# Swapping antibody side chains against a DUF4180 protein

The surface that this antibody Fv covered on its target, a DUF4180 domain-containing protein from Alteromonadaceae, was built from helices and their adjoining loops. It mixed hydrophobic valine and methionine with histidines and side chains of both charges. All structures and binding effects here were computed, and experiments would be needed to confirm them.

Target sequence: MSKKAFPAHGNLKLSVEGPLLIIKGSGPANLEMVQEYQRQVIGFREQIMHAPWASLVLLSGTPLMSLEAKLALMQTIKQAKVMHLRATAIVLIDVEFAEIVESFWKDIYQDLGVNYVFFATDAEARLWLQSLLSNETSSRPVREHD

Starting antibody: VH: QVQLQESGPGLVKPSETLSLTCTVSGFSGGRQYFHWVRQAPGKGLEWLGVIDNDGDTFYNTPFTSRLTISVDTSKNQFSLKLSSVTAADTAVYYCARESRRALSHWGQGTLVTVSS VL: EIVLTQSPDFQSVTPKEKVTITCRASQSVQKILHWYQQKPDQSPKLLIKHASELQSGIPSRFSGSGSGTDFTLTINSLEAEDAATYYCQQTFSVLPTFGQGTKLEIK

This is the structural model for those sequences.
């Protein structure tokens, strides 16, 4: 009845900047790393999810993962969608096998119907997310007369 | 201007599935979030779950194995199914629309009684 | 789960009095706390969003304050139609919860 646990592999850093969840990931990730992400991310999302928010994903190394890890990550992003996630910007930083990495991450966000864009730089990604979130709030009138 | 109305059977037998529909008028563009809340007779409010336009859901912990919330945007409806009901599931069931995490618009509620 | 505890459970009040209802959270919810009014045989109605934001169409005698763990709903100069049950709700965490309710009656 004992389960064999594997250590988490890959590198992960999370932070919040205003309405942005910043996710820095590098190297390959196993299921155990994604499960660690799932545990950590709840507290960060609770800081921002009461209003429209977005994620900035900064990837380096070889940020690929097994099918089981991919499916676990997709469930976490699915929850974020119902908790006001509006967009994801992805930046590939010195990644190996860039075309394969881009295709892998594109498939994740495409399959989930997330509004996503890849950017060459952190700065460009942030500008897009800030503009998108500003439009989200300004396109919804807050005054109701009915 | 947003109006919500619950509909469905008022009586359900134990062990069967409770099924309700919420019809929404005044659907606007953009992303919207719809909730189910229930209230047992003489008791307080209990949050059940949320659904968005894309059908993404999140359920209250005790209900994760029994509750299904779904959406049909072509009919401006979302629905609730609660399986394996008992007398403890007797309640007034409300649907509601969210505005920045608060429940700004509520249906009038429908009483569902679980009884033999 | 964040537990919300309201006080008092029940209060019998005289018209024109000031009424204060409190809601205490088991952990900080910042300002992400809402107040609802439910009259007999009616659905709840949102009064105040995010601790202090009075909703359109709600009389100005209603106000809310607080942050963190301690929140207050105040009714200045109670009117007869304010007899109702009042609920607080937090939506700071992924799992929304309601307080147990405070019933106000008119003497």
């Amino acid at each position: 009845m004992s389960k064999k646990a594997f250590p988490a592999h890959g590198n992960l850093k999370l932070s919040v900047e205003g309405p942005l969840l910043i996710i820095k990931g590098s190297g390959p990730a196993n299921l155990e790393m994604v499960q660690e992400y799932q545990r950590q991310v709840i507290g960060f999302r609770e800081q921002i999810m009461h209003a429209p928010w977005a994620s900035l994903v900064l990837l380096s190394g070889t940020p690929l993962m097994s099918l089981e890890a991919k499916l676990a990550l997709m469930q976490t992003i699915k929850q974020a969608k119902v908790m006001h996630l509006r967009a994801t910007a992805i930046v590939l930083i010195d990644v190996e096998f860039a075309e394969i990495v881009e295709s892998f991450w594109k498939d994740i966000y495409q399959d989930l119907g997330v509004n996503y864009v890849f950017f060459a730089t952190d700065a460009e990604a942030r500008l897009w997310l800030q503009s998108l979130l500003s439009n989200e709030t300004s396109s919804r009138p807050v005054r109701e007369h009915d | 201007q947003v109006q919500l109305q619950e509909s469905g059977p008022g009586l359900v037998k134990p062990s069967e599935t409770l099924s309700l529909t919420c019809t929404v008028s005044g659907f606007s563009g953009g992303r919207q979030y719809f909730h189910w809340v229930r209230q047992a007779p003489g008791k307080g409010l209990e949050w059940l779950g949320v659904i968005d336009n894309d059908g993404d859901t999140f359920y209250n912990t005790p209900f994760t194995s029994r509750l299904t919330i779904s959406v049909d945007t072509s009919k401006n409806q979302f629905s609730l199914k609660l399986s394996s009901v008992t007398a403890a599931d007797t309640a007034v069931y409300y649907c509601a629309r969210e505005s920045r995490r608060a429940l700004s618009h509520w249906g009038q509620g429908t009483l569902v009684t679980v009884s033999s | 789960e964040i537990v919300l505890t309201q006080s008092p459970d029940f209060q019998s009040v005289t018209p024109k009095e000031k009424v204060t209802i409190t809601c205490r959270a088991s952990q900080s919810v910042q300002k992400i706390l809402h107040w609802y009014q439910q009259k007999p045989d009616q659905s709840p109605k949102l009064l105040i969003k995010h601790a202090s934001e009075l909703q359109s169409g709600i009389p100005s005698r209603f106000s809310g304050s607080g942050s963190g763990t301690d929140f207050t709903l105040t009714i200045n100069s109670l009117e007869a139609e304010d007899a109702a049950t009042y609920y607080c709700q937090q939506t700071f965490s992924v799992l929304p919860t309601f307080g147990q309710g405070t019933k106000l009656e008119i003497k």

Numbering is sequential along each chain. Antibody residues are marked heavy or light, and the rest belong to the target. Each variant was made from, and compared with, the best design so far, called the incumbent.

## Heavy G30L and light S56T

Heavy G30 only grazed R140, and light S56 had no lasting target contact. Swapping them for leucine and threonine was computed to be unfavorable. Light T56 rested against E144, but heavy L30 found no partner, so the loop may have given up glycine's flexibility for nothing.

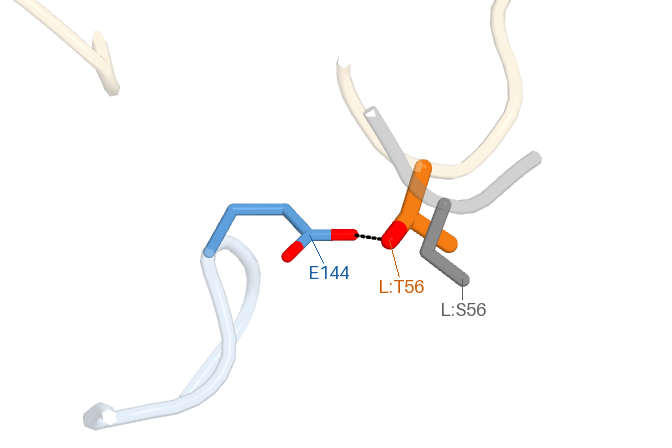
Light S56T beside target E144, with the old side chain gray, the new one orange and the target blue. These views use one predicted model apiece and draw its polar contacts as dashes; the text follows the consensus of the predictions, so the two can differ.

## Light I32V and light V94P

Light I32 lay against target H50, while light V94 touched M49 and hydrogen-bonded through its backbone to E46. This pair was computed to be strongly unfavorable. No reliable pose emerged. Proline lacks a backbone NH and may have broken the bond to E46, although the shorter light V32 could also have contributed.

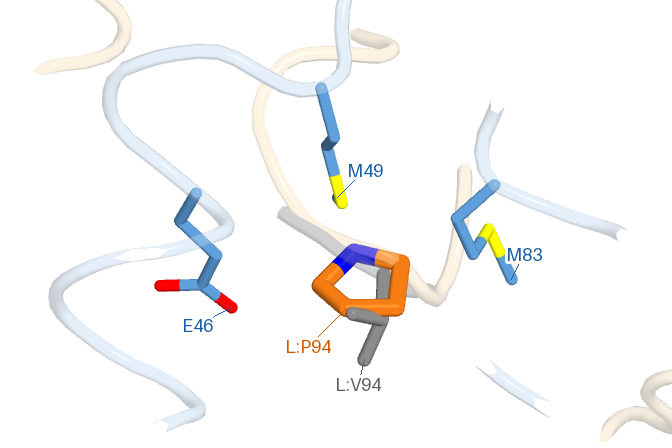
Light V94P laid onto the earlier pose, with target E46, M49 and M83.

## Heavy G30E and light I32S

Glutamate replaced heavy G30, near R140, and serine replaced light I32, against target H50. The result was computed to be favorable and became the incumbent.

In a shifted pose, light S32 hydrogen-bonded to E46, while heavy E30 brushed S139, R140 and P141. Heavy R100 now met target H50, heavy R101 met M83, and light Q30 met E46. In exchange, heavy D54 lost its salt bridge to K81, heavy F58 left M83, and light V94 left M49. A hydroxyl suits a carboxylate, so the serine plausibly helped, but neither swap was tested alone.

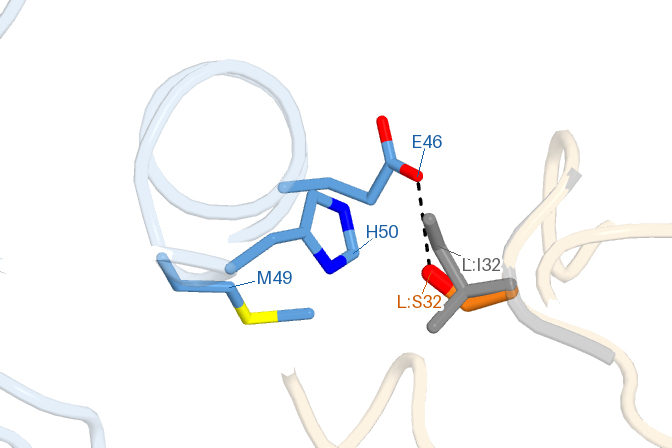
Light I32S with target E46, M49 and H50, the old binder laid onto the new pose.

## Heavy T57M and heavy R101V

Heavy T57 skimmed K78 and V82, whereas heavy R101 stretched across target M49, H50 and M83. Methionine and valine in their places were computed to be strongly unfavorable. The antibody could not be placed with confidence. Valine was perhaps too short to cover that patch, though the methionine may have shared the blame.

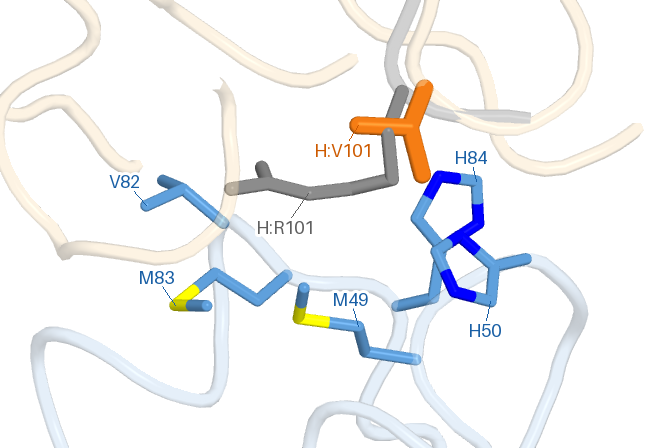
Heavy R101V laid onto the earlier pose, near target M49, H50 and M83.

## Heavy Y33N and heavy R101H

Heavy Y33 sat on V82 and H84 and hydrogen-bonded to R86; heavy R101 covered target M49, H50 and M83. Changing both was computed to be unfavorable.

Heavy N33 scarcely reached V82 and H84, while heavy H101 touched H84 and bonded to the M49 backbone. The pose moved, restoring the bridge from heavy D54 to K81 but separating heavy R100 from target H50 and light Q30 from E46. The smaller side chains probably covered the surface less well.

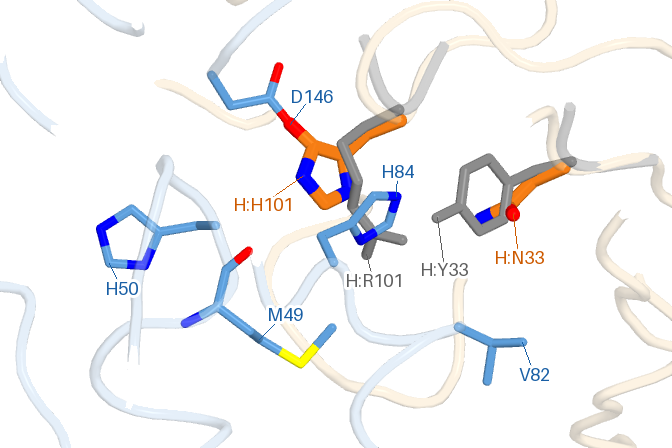
Heavy R101H and Y33N near target M49, H50, V82 and H84, the old binder laid onto the new pose.

## Heavy R101T and heavy S104F

Threonine replaced heavy R101 on the same patch, and phenylalanine replaced heavy S104, which had no stable partner. The variant was computed to be unfavorable. Heavy T101 touched target H50 and H84 but neither methionine, and heavy F104 stayed unengaged. The pose shifted, and light Q30 and S32 lost E46, suggesting that the arginine had helped to position both chains.

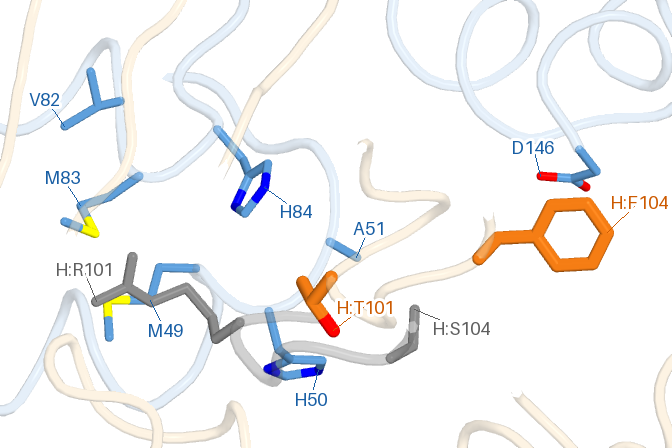
Heavy R101T and S104F, with target residues including M49, H50, M83 and H84.

## Heavy T57A and light S32L

Heavy T57 lay at the fringe of K78 and V82, and light S32 bonded to E46. Alanine and leucine here were computed to be strongly unfavorable, leaving no trustworthy pose. Leucine cannot supply serine's hydrogen bond, yet the starting design had tolerated isoleucine there. Losing heavy T57 may therefore have mattered too.

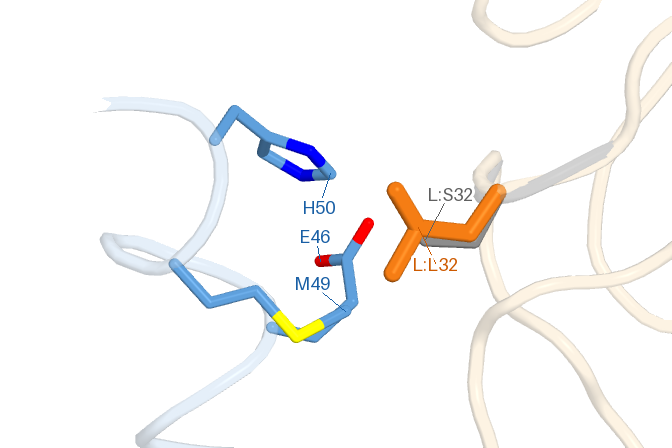
Light S32L laid onto the earlier pose, with target E46, M49 and H50.

## Heavy D52N and light S93K

Heavy D52 just reached K81, and light S93 made no consistent contact. Together these swaps were computed to be favorable, and both were carried forward. Heavy N52 hydrogen-bonded to the K81 backbone, while light K93 only brushed I42 and M83. Unlike aspartate, asparagine can donate a hydrogen bond to a backbone carbonyl, which offered a plausible explanation.

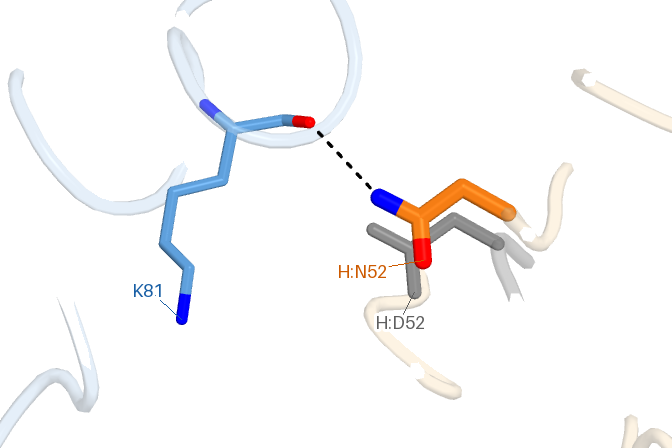
Heavy D52N beside target K81.

## Heavy F58Y and light V94I

In the new incumbent, heavy F58 leaned on Q79, and light V94 on Q79 and M83. Enlarging both was computed to be unfavorable. Each kept its partners, but heavy R101 lost M49. Crowding was possible, though the contacts gave no clear explanation.

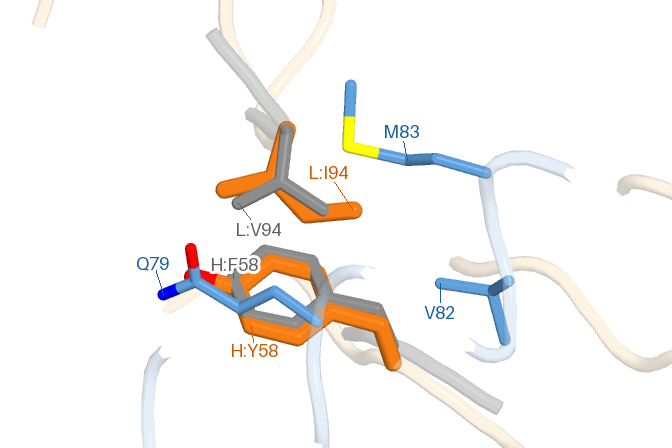
Light V94I and heavy F58Y with target Q79, V82 and M83.

## Heavy R31V and heavy D54E

Heavy R31 pressed against R86, bringing two positive charges together, while heavy D54 had no steady partner. Valine and glutamate were computed to be favorable, giving a new incumbent. Heavy V31 still touched R86, and the longer heavy E54 formed a salt bridge with it. The pair probably replaced repulsion with attraction, although the share of each swap was unknown.

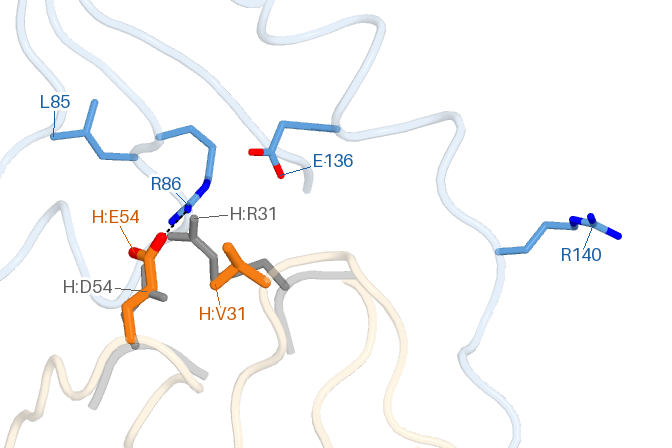
Heavy R31V and D54E with target L85, R86, E136 and R140.

## Heavy G29P and heavy F58G

Heavy G29 grazed V142, and heavy F58 now covered Q79 and V82. Introducing proline and glycine was computed to be unfavorable. Heavy P29 merely skimmed P141 and V142, and heavy G58 retained only a faint contact with V82. Removing the ring likely cost packing, and proline may also have constrained its loop.

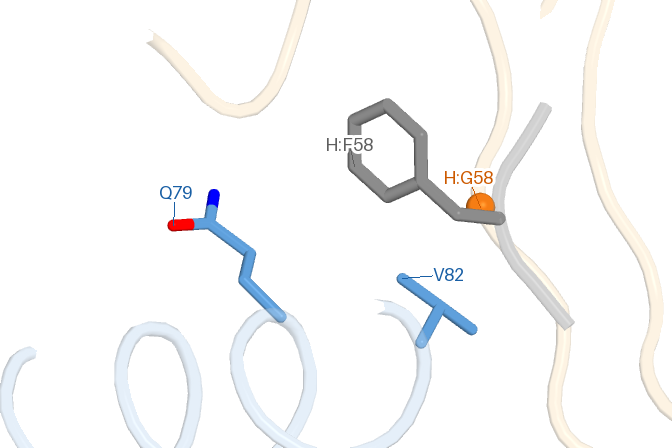
Heavy F58G with target Q79 and V82.

## Heavy Q32E and light V94P

Heavy Q32 had no persistent contact, whereas light V94 rested on Q79 and M83. This combination was computed to be unfavorable. Heavy E32 remained unengaged and light P94 kept both partners, so the contacts did not explain the result.

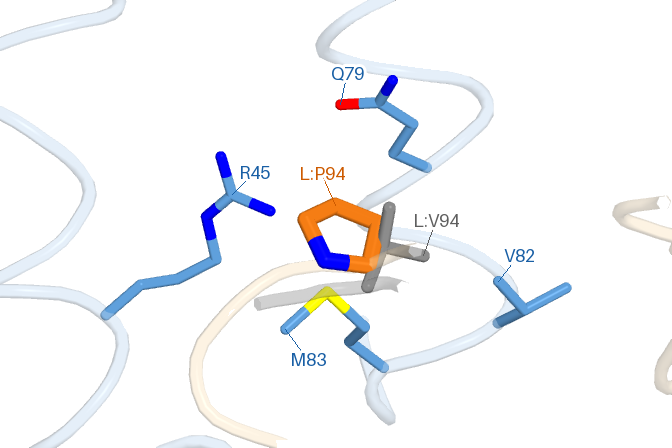
Light V94P with target R45, Q79, V82 and M83.

## Heavy L103F and light K93S

Heavy L103 lacked a target partner, and light K93 lightly touched M83. The swaps were computed to be roughly neutral, so the incumbent stayed. Heavy F103 gained no contact, and light S93 brushed M83 as lysine had. This hinted that heavy D52N had mattered more than light S93K, unless the phenylalanine masked a loss.

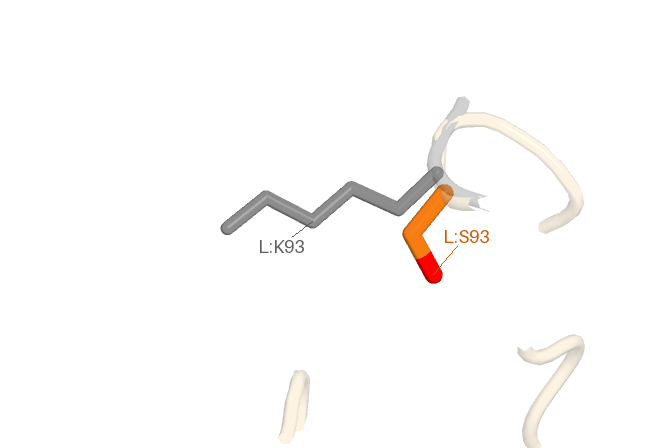
Light K93S, with no target residue close enough to be drawn.

## Heavy E30Q and heavy F58L

Heavy E30 lay against E136, and heavy F58 against Q79 and V82. Glutamine and leucine were computed to be unfavorable. Heavy Q30 kept E136 and added a hydrogen bond to its backbone, but heavy L58 held only V82. The lost aromatic packing may have outweighed the new bond.

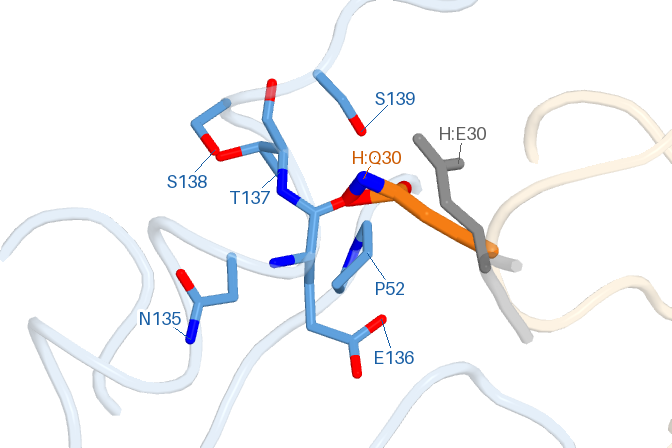
Heavy E30Q near target N135, E136, T137, S138 and S139.

## The resulting design

The best design carried heavy G30E, R31V, D52N and D54E with light I32S and S93K. It was computed to be far more favorable than the start, with a confidently predicted interface.

Final antibody: VH: QVQLQESGPGLVKPSETLSLTCTVSGFSGEVQYFHWVRQAPGKGLEWLGVINNEGDTFYNTPFTSRLTISVDTSKNQFSLKLSSVTAADTAVYYCARESRRALSHWGQGTLVTVSS VL: EIVLTQSPDFQSVTPKEKVTITCRASQSVQKSLHWYQQKPDQSPKLLIKHASELQSGIPSRFSGSGSGTDFTLTINSLEAEDAATYYCQQTFKVLPTFGQGTKLEIK

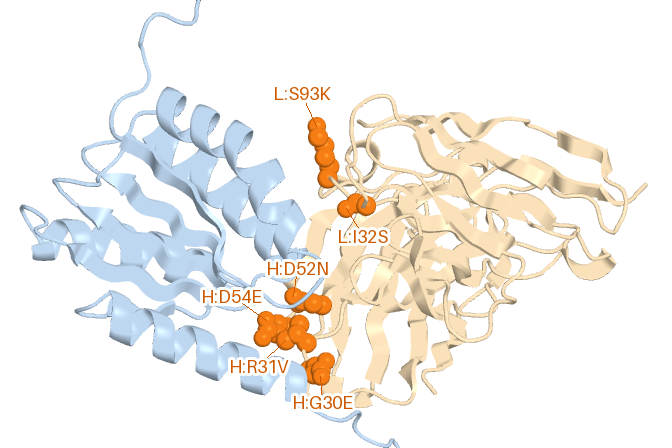
The whole final complex, with the target pale blue, the binder pale orange and side chains that differ from the start as orange spheres.

## What this target wants from a binder

The predictions favored aromatic and hydrophobic cover over target Q79, V82, M83 and H84, supplied by heavy Y33, V50 and F58 and light V94. Target H50 suited the long side chains of heavy R100 and R101, and E46 suited a small hydrogen-bond donor at light 32, flanked by light Q30 and F92.

They also favored acidic partners along the K81 to R86 stretch: heavy D56 for K81, heavy E98 for H84 and heavy E54 for R86, with an uncharged residue at heavy 31. Asparagine appeared useful at heavy 52, although its backbone bond was not among the final design's main contacts.

The predictions argued against positive charge beside R86, shortening heavy Y33 or R101, replacing heavy T57 or F58, and proline at light 94. Because the swaps always came in pairs, each of these single-position lessons remained an inference.